Client: My target is a DUF3293 domain-containing protein from Pinirhizobacter, possibly just one domain of it.

Target sequence: MALVNAHDTAYRRTDYRVRLPRGGHASIRVDAPLPPELSAVIGEACWAIITGWNPGSVRQSPEVNRAAQRRLLGLLKAASPSVLWPSVGVGNQLWREASLFVVGIDAWRILAIAEACGQHAIVCGKGKARPALAWL

Starting nanobody: EVQLVESGGGLVQTGDSLRLSCAASGSLSSGSIMAWFRQAPGKQRELVARVYPDGSTRYADFAKVRFTISRDTAKQTVYLQMSSLRPEDTAVYYCAVDEDFRDYWGQGTQVTVSS

The two are predicted to dock like this:
């Protein structure tokens, strides 16, 4: 709750560019329809965009953030997702944040992993529903 | 649709214990997360604790030592055992459920801890 107003706007303005395996990217935006390339891959499953960067919403050095992202990757791999692709959140002209697009992990497990990584919210959904924020 | 009813709040003294309960009506999947939040006067609502479907738990720092969350899956009920209560624990305590990324909230139960 405490983080909703300050970070809510930032999440809603962010373009989450998911790197596609054959090149290019597809964009996820909160409350916008999913692009067809991602809808096909998601099917009816749960999916999320999760970052390990800046745990607790405290800005960290690039080295710390890379280590946090490697930890997140390990946790997601252990949950045996059907899809796990790199993504980048693009905010204003200067802000970019590494993230991971994941499909096929149960909703509760996605939320548990994000919490273990110190995150206050994730962008997520199930099936064709529009991307939403889930606050931790 | 899920409806949540909290109970067990009240006026207690510093050092007392109190157990909150929250029962969910309607069907919850086996994948639901149940949680307690609280909101003190003039402050923002904050997480107290949550319990995941596999039984694992997470607590806010202020709650880690003094509070225990548990659930009874058969009764669709979540509990918050609060011990060694302090005046700063005075708040409305809210039950919450996350069902497939959808949040459901109770109306809250008042806990008041007198010095």
């Amino acid at each position: 709750m405490a983080l909703v107003n300050a970070h809510d706007t930032a999440y809603r303005r962010t373009d989450y560019r998911v790197r596609l395996p054959r090149g290019g990217h597809a964009s996820i935006r909160v409350d916008a329809p999913l692009p067809p390339e991602l809808s096909a891959v998601i099917g009816e499953a749960c999916w999320a965009i999760i970052t390990g960067w800046n745990p607790g919403s405290v800005r960290q050095s690039p080295e710390v953030n890379r280590a946090a992202q490697r930890r997140l990757l390990g946790l997601l791999k252990a949950a045996s997702p059907s899809v796990l692709w790199p993504s980048v959140g693009v905010g204003n002209q200067l802000w970019r944040e590494a993230s991971l697009f994941v499909v096929g992990i149960d909703a509760w497990r996605i939320l548990a992993i994000a919490e273990a990584c110190g995150q206050h919210a994730i962008v997520c959904g199930k099936g064709k529903a529009r991307p939403a924020l889930a606050w931790l | 649709e899920v409806q949540l009813v909290e109970s067990g709040g009240g006026l207690v003294q510093t050092g007392d214990s109190l157990r909150l309960s929250c029962a969910a009506s309607g069907s919850l999947s086996s994948g639901s997360i149940m949680a307690w939040f609280r909101q003190a006067p003039g402050k923002q609502r904050e997480l107290v604790a949550r319990v995941y479907p596999d039984g694992s738990t997470r607590y806010a720092d202020f709650a880690k030592v003094r509070f225990t969350i548990s659930r009874d899956t058969a009764k669709q009920t979540v509990y918050l055992q609060m011990s060694s209560l302090r005046p700063e624990d005075t708040a409305v305590y809210y039950c919450a459920v996350d069902e497939d990324f959808r949040d459901y909230w109770g109306q809250g139960t008042q806990v008041t801890v007198s010095s």

What is the site like?

Consultant: Numbering sequentially along each chain, it includes a target helix bearing Ala107, Trp108, Ile110, Leu111, Ala112 and Glu115. Nearby strands supply Cys46, Ile122, Cys124, Gly125, Lys126 and Trp135, and Leu136 ends the chain. None of these binders has been made or tested, so structures and outcomes alike are predictions.

Client: Is binding lower or higher after p.Tyr52Gly + p.Asp54Phe in the binder?

Consultant: Far lower, by prediction. In CDR2, Tyr52 lies against the target's Trp108 and Ala112 and hydrogen-bonds to Glu115, while Asp54 touches Trp108. The variant has no reliable pose. Losing the tyrosine ring may matter, but so may the added bulk at 54.

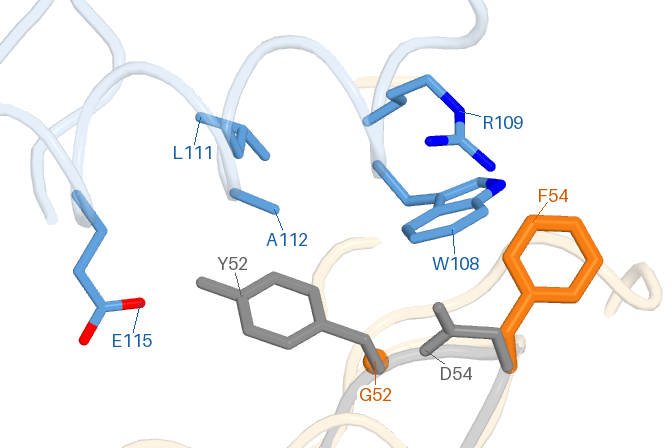
Mutations p.Tyr52Gly + p.Asp54Phe overlaid on the earlier pose near Trp108 and Glu115, with old side chains gray, new ones orange and target residues blue. Each close-up shows one of several predicted models, with close polar atoms joined by dashes; some don't hold up in repeat predictions, and the text doesn't count them.

Client: Is binding preserved, improved or reduced following p.Asp54Val + p.Asp98Leu?

Consultant: Predicted binding is reduced. Asp54 rests on the target's Trp108, and Asp98 in CDR3 only grazes Leu111. Hydrophobic replacements might seem to suit such neighbors, but no dependable pose emerges to explain the loss. The starting design stays.

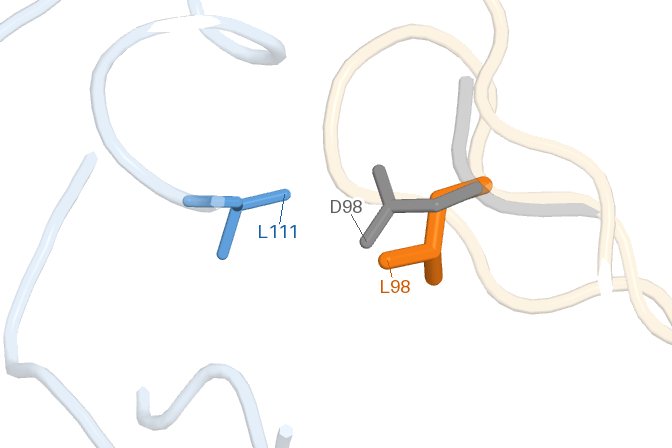
Mutation p.Asp98Leu overlaid on the earlier pose beside target Leu111.

Client: My colleague thinks p.Tyr52Leu + p.Asp98Arg binds more poorly than the best design so far. Is that true?

Consultant: No, it is predicted to bind far more strongly. Arg98 reaches the target's Met1 and Leu111 and hydrogen-bonds to the Trp135 backbone. Leu52 keeps none of the tyrosine's contacts, and the binder's Ile33 and Arg58 lose Leu111 and Glu115, respectively. That suggests arginine drives the gain, though this pair cannot establish it. Both mutations carry forward.

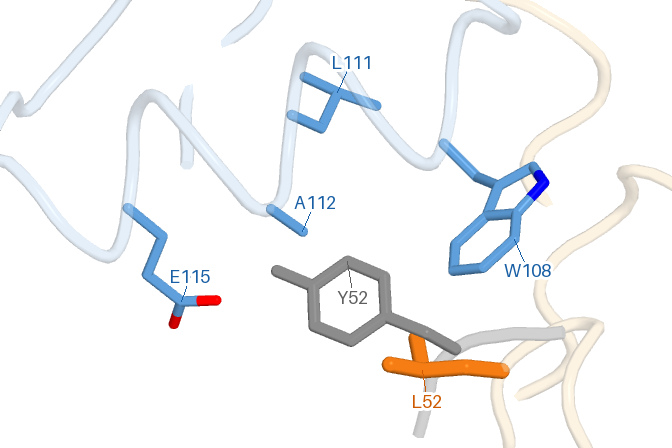
Mutation p.Tyr52Leu near target Trp108, Ala112 and Glu115.

Client: Would p.Leu52Tyr + p.Arg58Thr disrupt binding?

Consultant: No, it enhances predicted binding. Neither old CDR2 residue has a steady contact. Tyr52 recovers the target's Trp108, Ala112 and Glu115, Thr58 also hydrogen-bonds to Glu115, and the binder's Ile33 regains Leu111. Both hydroxyls plausibly suit the glutamate, though their contributions cannot be separated. This becomes the best design so far.

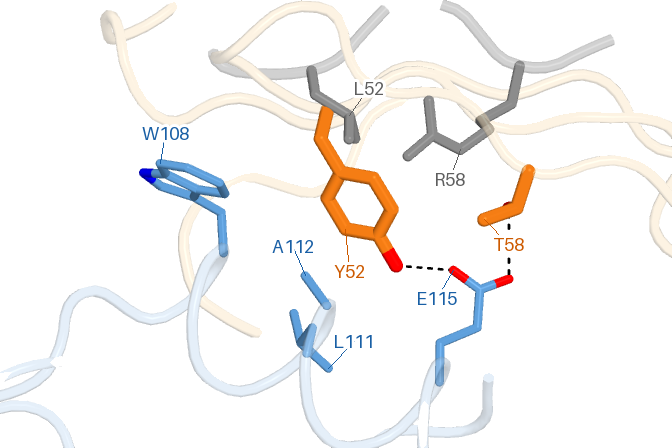
Mutations p.Leu52Tyr + p.Arg58Thr near target Trp108, Ala112 and Glu115.

Client: Does p.Ile33Lys + p.Phe101Gly strengthen binding?

Consultant: No, modelled binding gets much weaker, with no credible pose. Ile33 in CDR1 covers the target's Trp108 and Leu111, while Phe101 in CDR3 nestles among Cys46, Ala107, Leu111, Cys124 and Gly125. Adding a charge at one nonpolar patch and removing a ring from the other could each be costly.

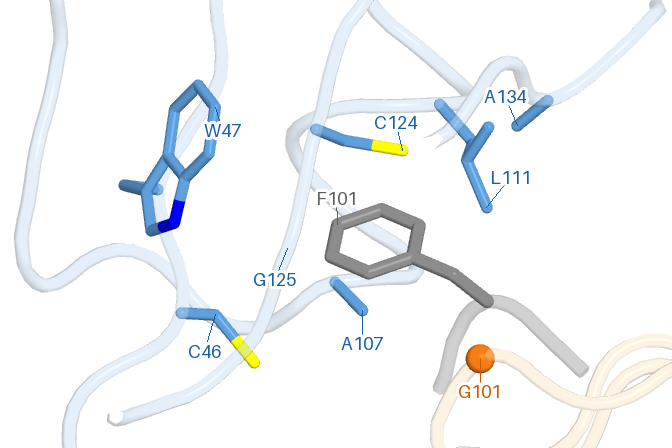
Mutation p.Phe101Gly overlaid on the earlier pose near target Cys46, Leu111 and Cys124.

Client: Would p.Gly31Arg + p.Arg50Phe hurt the binder's grip?

Consultant: Yes, it is expected to weaken it severely. Gly31 in CDR1 just brushes the target's Trp108, and Arg50 in CDR2 forms a salt bridge with Glu115. Phenylalanine cannot pair with that charge, and arginine at 31 might crowd the site. Without a trustworthy pose, both remain guesses.

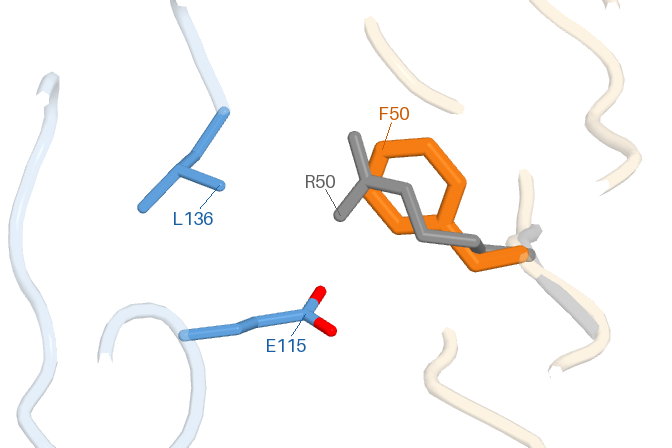
Mutation p.Arg50Phe overlaid on the earlier pose near target Glu115 and Leu136.

Client: Is binding lower or higher after p.Pro53Asp?

Consultant: Lower, the predictions say. Both residues at this CDR2 position touch the target's Trp108, and the binder's Asp100 even gains packing against Lys126, so the contacts do not explain it. Proline may steady the loop or suit the aromatic surface better than a carboxylate does.

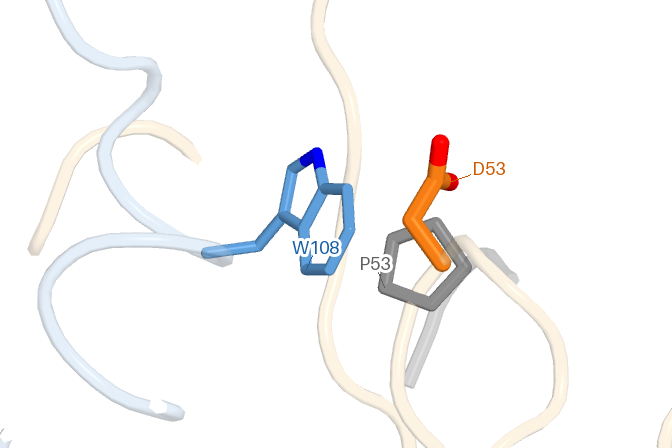
Mutation p.Pro53Asp beside target Trp108.

Client: Is binding preserved, improved or reduced following p.Arg98Ser?

Consultant: Reduced, as modelled. Arg98 lies along the target's Leu111 and hydrogen-bonds to the Trp135 backbone, whereas serine merely skims Leu111. New packing by the binder's Asp100 on Lys126 and Phe101 on Ile110 does not compensate. This single mutation supports keeping arginine, probably for its reach.

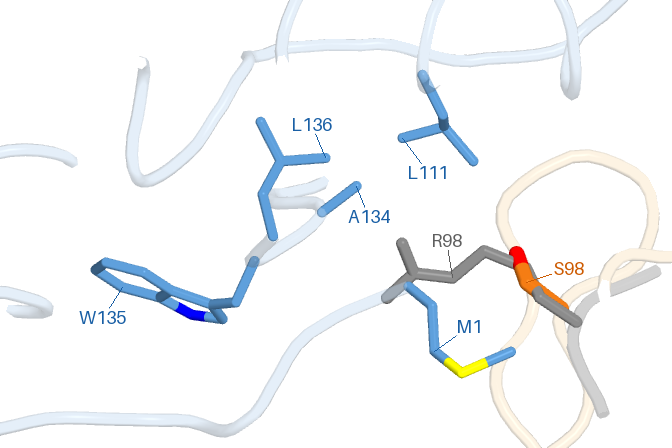
Mutation p.Arg98Ser near target Leu111 and Trp135.

Client: My colleague expects p.Gly31Pro to bind more poorly than the best design so far. Do you agree?

Consultant: No, predicted binding is comparable. Proline turns a glancing touch on the target's Trp108 into fuller packing, without apparent benefit. Gly31 stays.

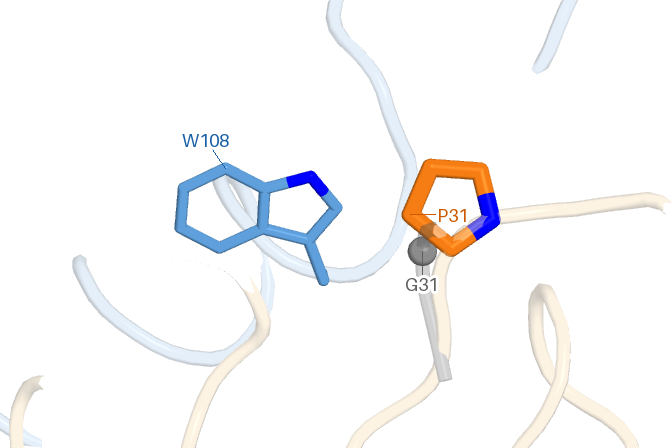
Mutation p.Gly31Pro beside target Trp108.

Client: Would p.Asp54Ile + p.Asp100His disrupt binding?

Consultant: Yes, predicted binding is badly disrupted. Ile54 still meets the target's Trp108, but in CDR3 the salt bridge from Asp100 to Lys126 disappears. His100 only grazes Ala107, Leu111 and Lys126, and the pose shifts. The lost charge pair is a plausible cause, although Ile54 may contribute.

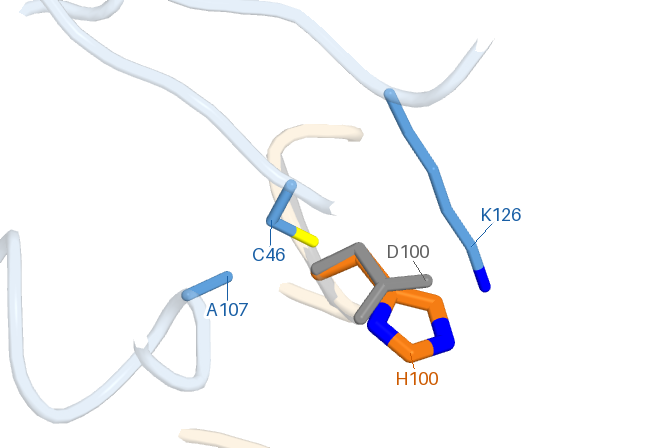
Mutation p.Asp100His near target Cys46, Ala107 and Lys126.

Client: Does p.Asp54Asn + p.Phe101Ile strengthen binding?

Consultant: No, computed binding gets far weaker. Asn54 retains the contact with the target's Trp108, but Ile101 keeps only Cys124 from the patch that phenylalanine covers. I infer that a branched side chain fits there less well than a flat ring, though Asn54 is not cleared.

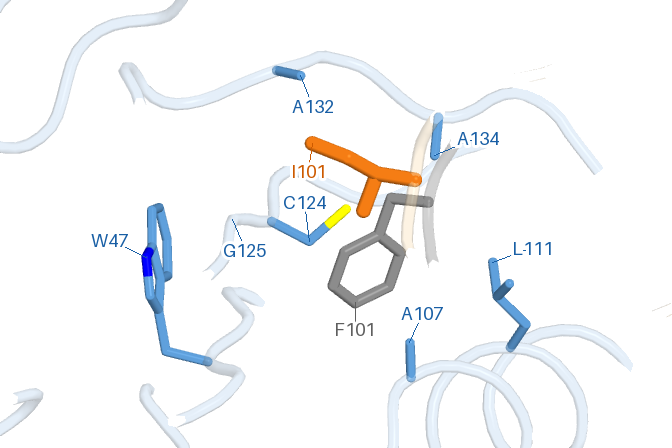
Mutation p.Phe101Ile near target Ala107, Leu111 and Cys124.

Client: Would p.Thr58His + p.Asp100Tyr hurt the grip?

Consultant: Yes, it is predicted to weaken it. His58 touches the target's Glu115 without threonine's hydrogen bond. Tyr100 lies against Cys46, Ala107 and Lys126 but gives up the salt bridge. The extra packing seemingly fails to replace those polar interactions.

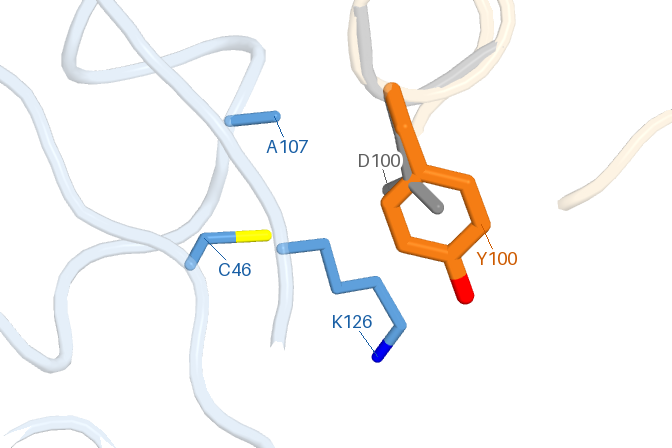
Mutation p.Asp100Tyr near target Cys46, Ala107 and Lys126.

Client: Is binding lower or higher after p.Phe101Arg?

Consultant: Far lower in the model, with no convincing pose. This variant isolates position 101. Phenylalanine occupies the largely nonpolar patch around the target's Cys46, Leu111 and Cys124, where arginine's charge would probably be hard to accommodate, especially with Lys126 nearby.

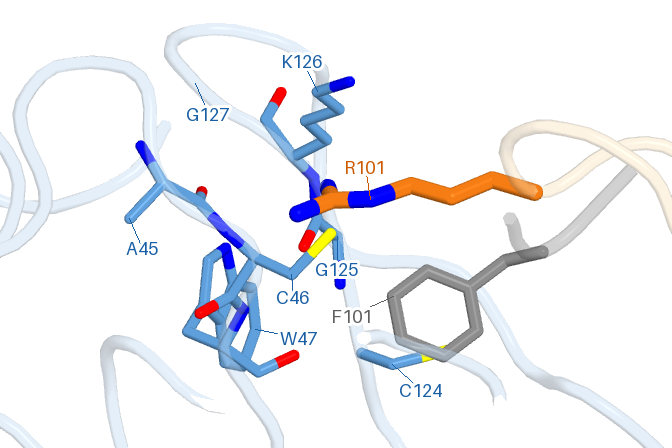
Mutation p.Phe101Arg overlaid on the earlier pose near target Cys46, Cys124 and Lys126.

Client: Is binding preserved, improved or reduced following p.Asp103Arg?

Consultant: Predicted binding is improved. Asp103 in CDR3 has no lasting target contact, whereas arginine hydrogen-bonds to the backbone of Trp135 and Leu136. Its length and hydrogen-bond donors likely suit that end of the target chain. The binder's Phe101 also gains Ile110 and Ile122, and Arg50 adds packing on Glu115. This is now the best design so far.

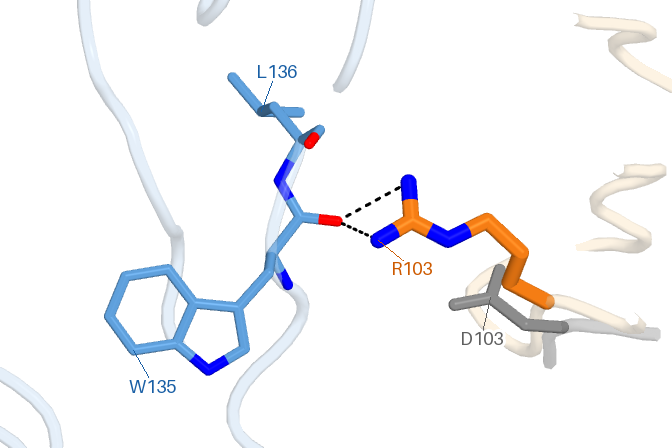
Mutation p.Asp103Arg near target Trp135 and Leu136.

Client: Is my colleague right that p.Tyr52Arg + p.Phe101Leu binds more poorly than that design?

Consultant: Yes, far more poorly, by prediction. Arg52 keeps the target's Trp108 and forms a salt bridge with Glu115, but loses Ala112. Leu101 retains only Ala107, Cys124 and Gly125. The binder's Ile33 also loses Leu111, Arg50 its packing on Glu115, and Arg103 its bond to Leu136. Poorer filling at 101 would fit the earlier variants, though both mutations may matter.

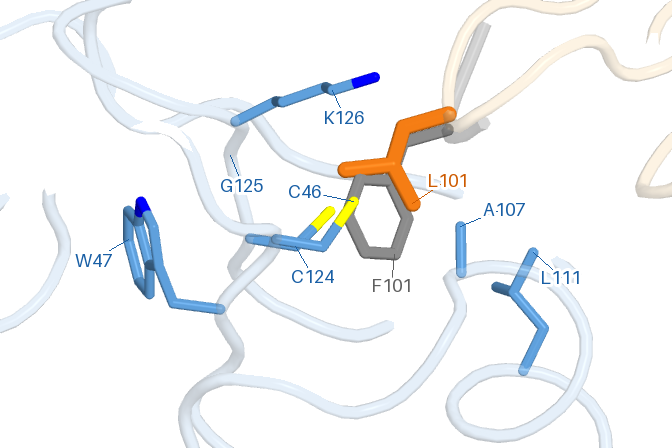
Mutation p.Phe101Leu near target Cys46, Ala107, Leu111 and Cys124.

Client: Would p.Ile33Val + p.Arg98Tyr disrupt binding?

Consultant: No, predicted binding looks undisturbed. Val33 keeps the target's Trp108 but loses Leu111. Tyr98 gives up the Trp135 hydrogen bond while packing against Leu111 and Leu136. The binder's Arg50 gains packing and a backbone hydrogen bond at Leu136, and Tyr52 reaches Leu111. Gains and losses may cancel, and neither mutation is kept.

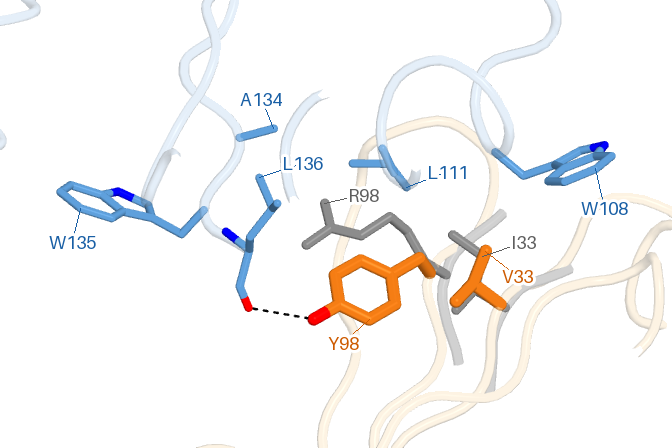
Mutations p.Ile33Val + p.Arg98Tyr near target Trp108, Leu111, Trp135 and Leu136.

Client: Which design is best overall?

Consultant: The one carrying p.Arg58Thr + p.Asp98Arg + p.Asp103Arg, with Tyr52 restored. It is predicted to bind far better than the start, through a confidently modelled interface.

Final sequence: EVQLVESGGGLVQTGDSLRLSCAASGSLSSGSIMAWFRQAPGKQRELVARVYPDGSTTYADFAKVRFTISRDTAKQTVYLQMSSLRPEDTAVYYCAVREDFRRYWGQGTQVTVSS

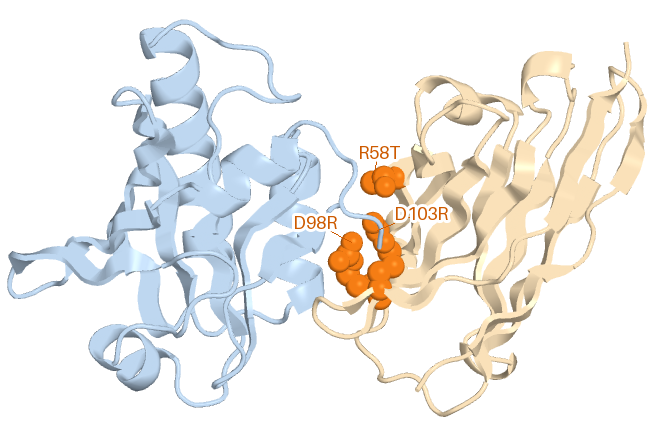
The whole final complex, with the target pale blue, the binder pale orange and side chains that differ from the start as orange spheres.

Client: What does this target want from a binder?

Consultant: The predictions favor phenylalanine at binder position 101, filling the nonpolar patch between the target's helix and strands. They favor binder Ile33, Tyr52 and Pro53 around Trp108, and Arg50, Tyr52 and Thr58 as partners for Glu115, although Ile33, Arg50, Tyr52 and Thr58 change only in pairs. In CDR3, they favor an acid at 100 facing the target's Lys126, arginine at 103 reaching the terminal backbone, and a long side chain at 98, where tyrosine alongside Val33 does about as well as arginine.

They argue against arginine at 101, aspartate at 53 and serine at 98. Paired mutations also caution against smaller side chains at 101, replacing Asp54, or giving up the salt bridges at 50 and 100. Extra packing alone, as with Pro31, need not improve predicted binding.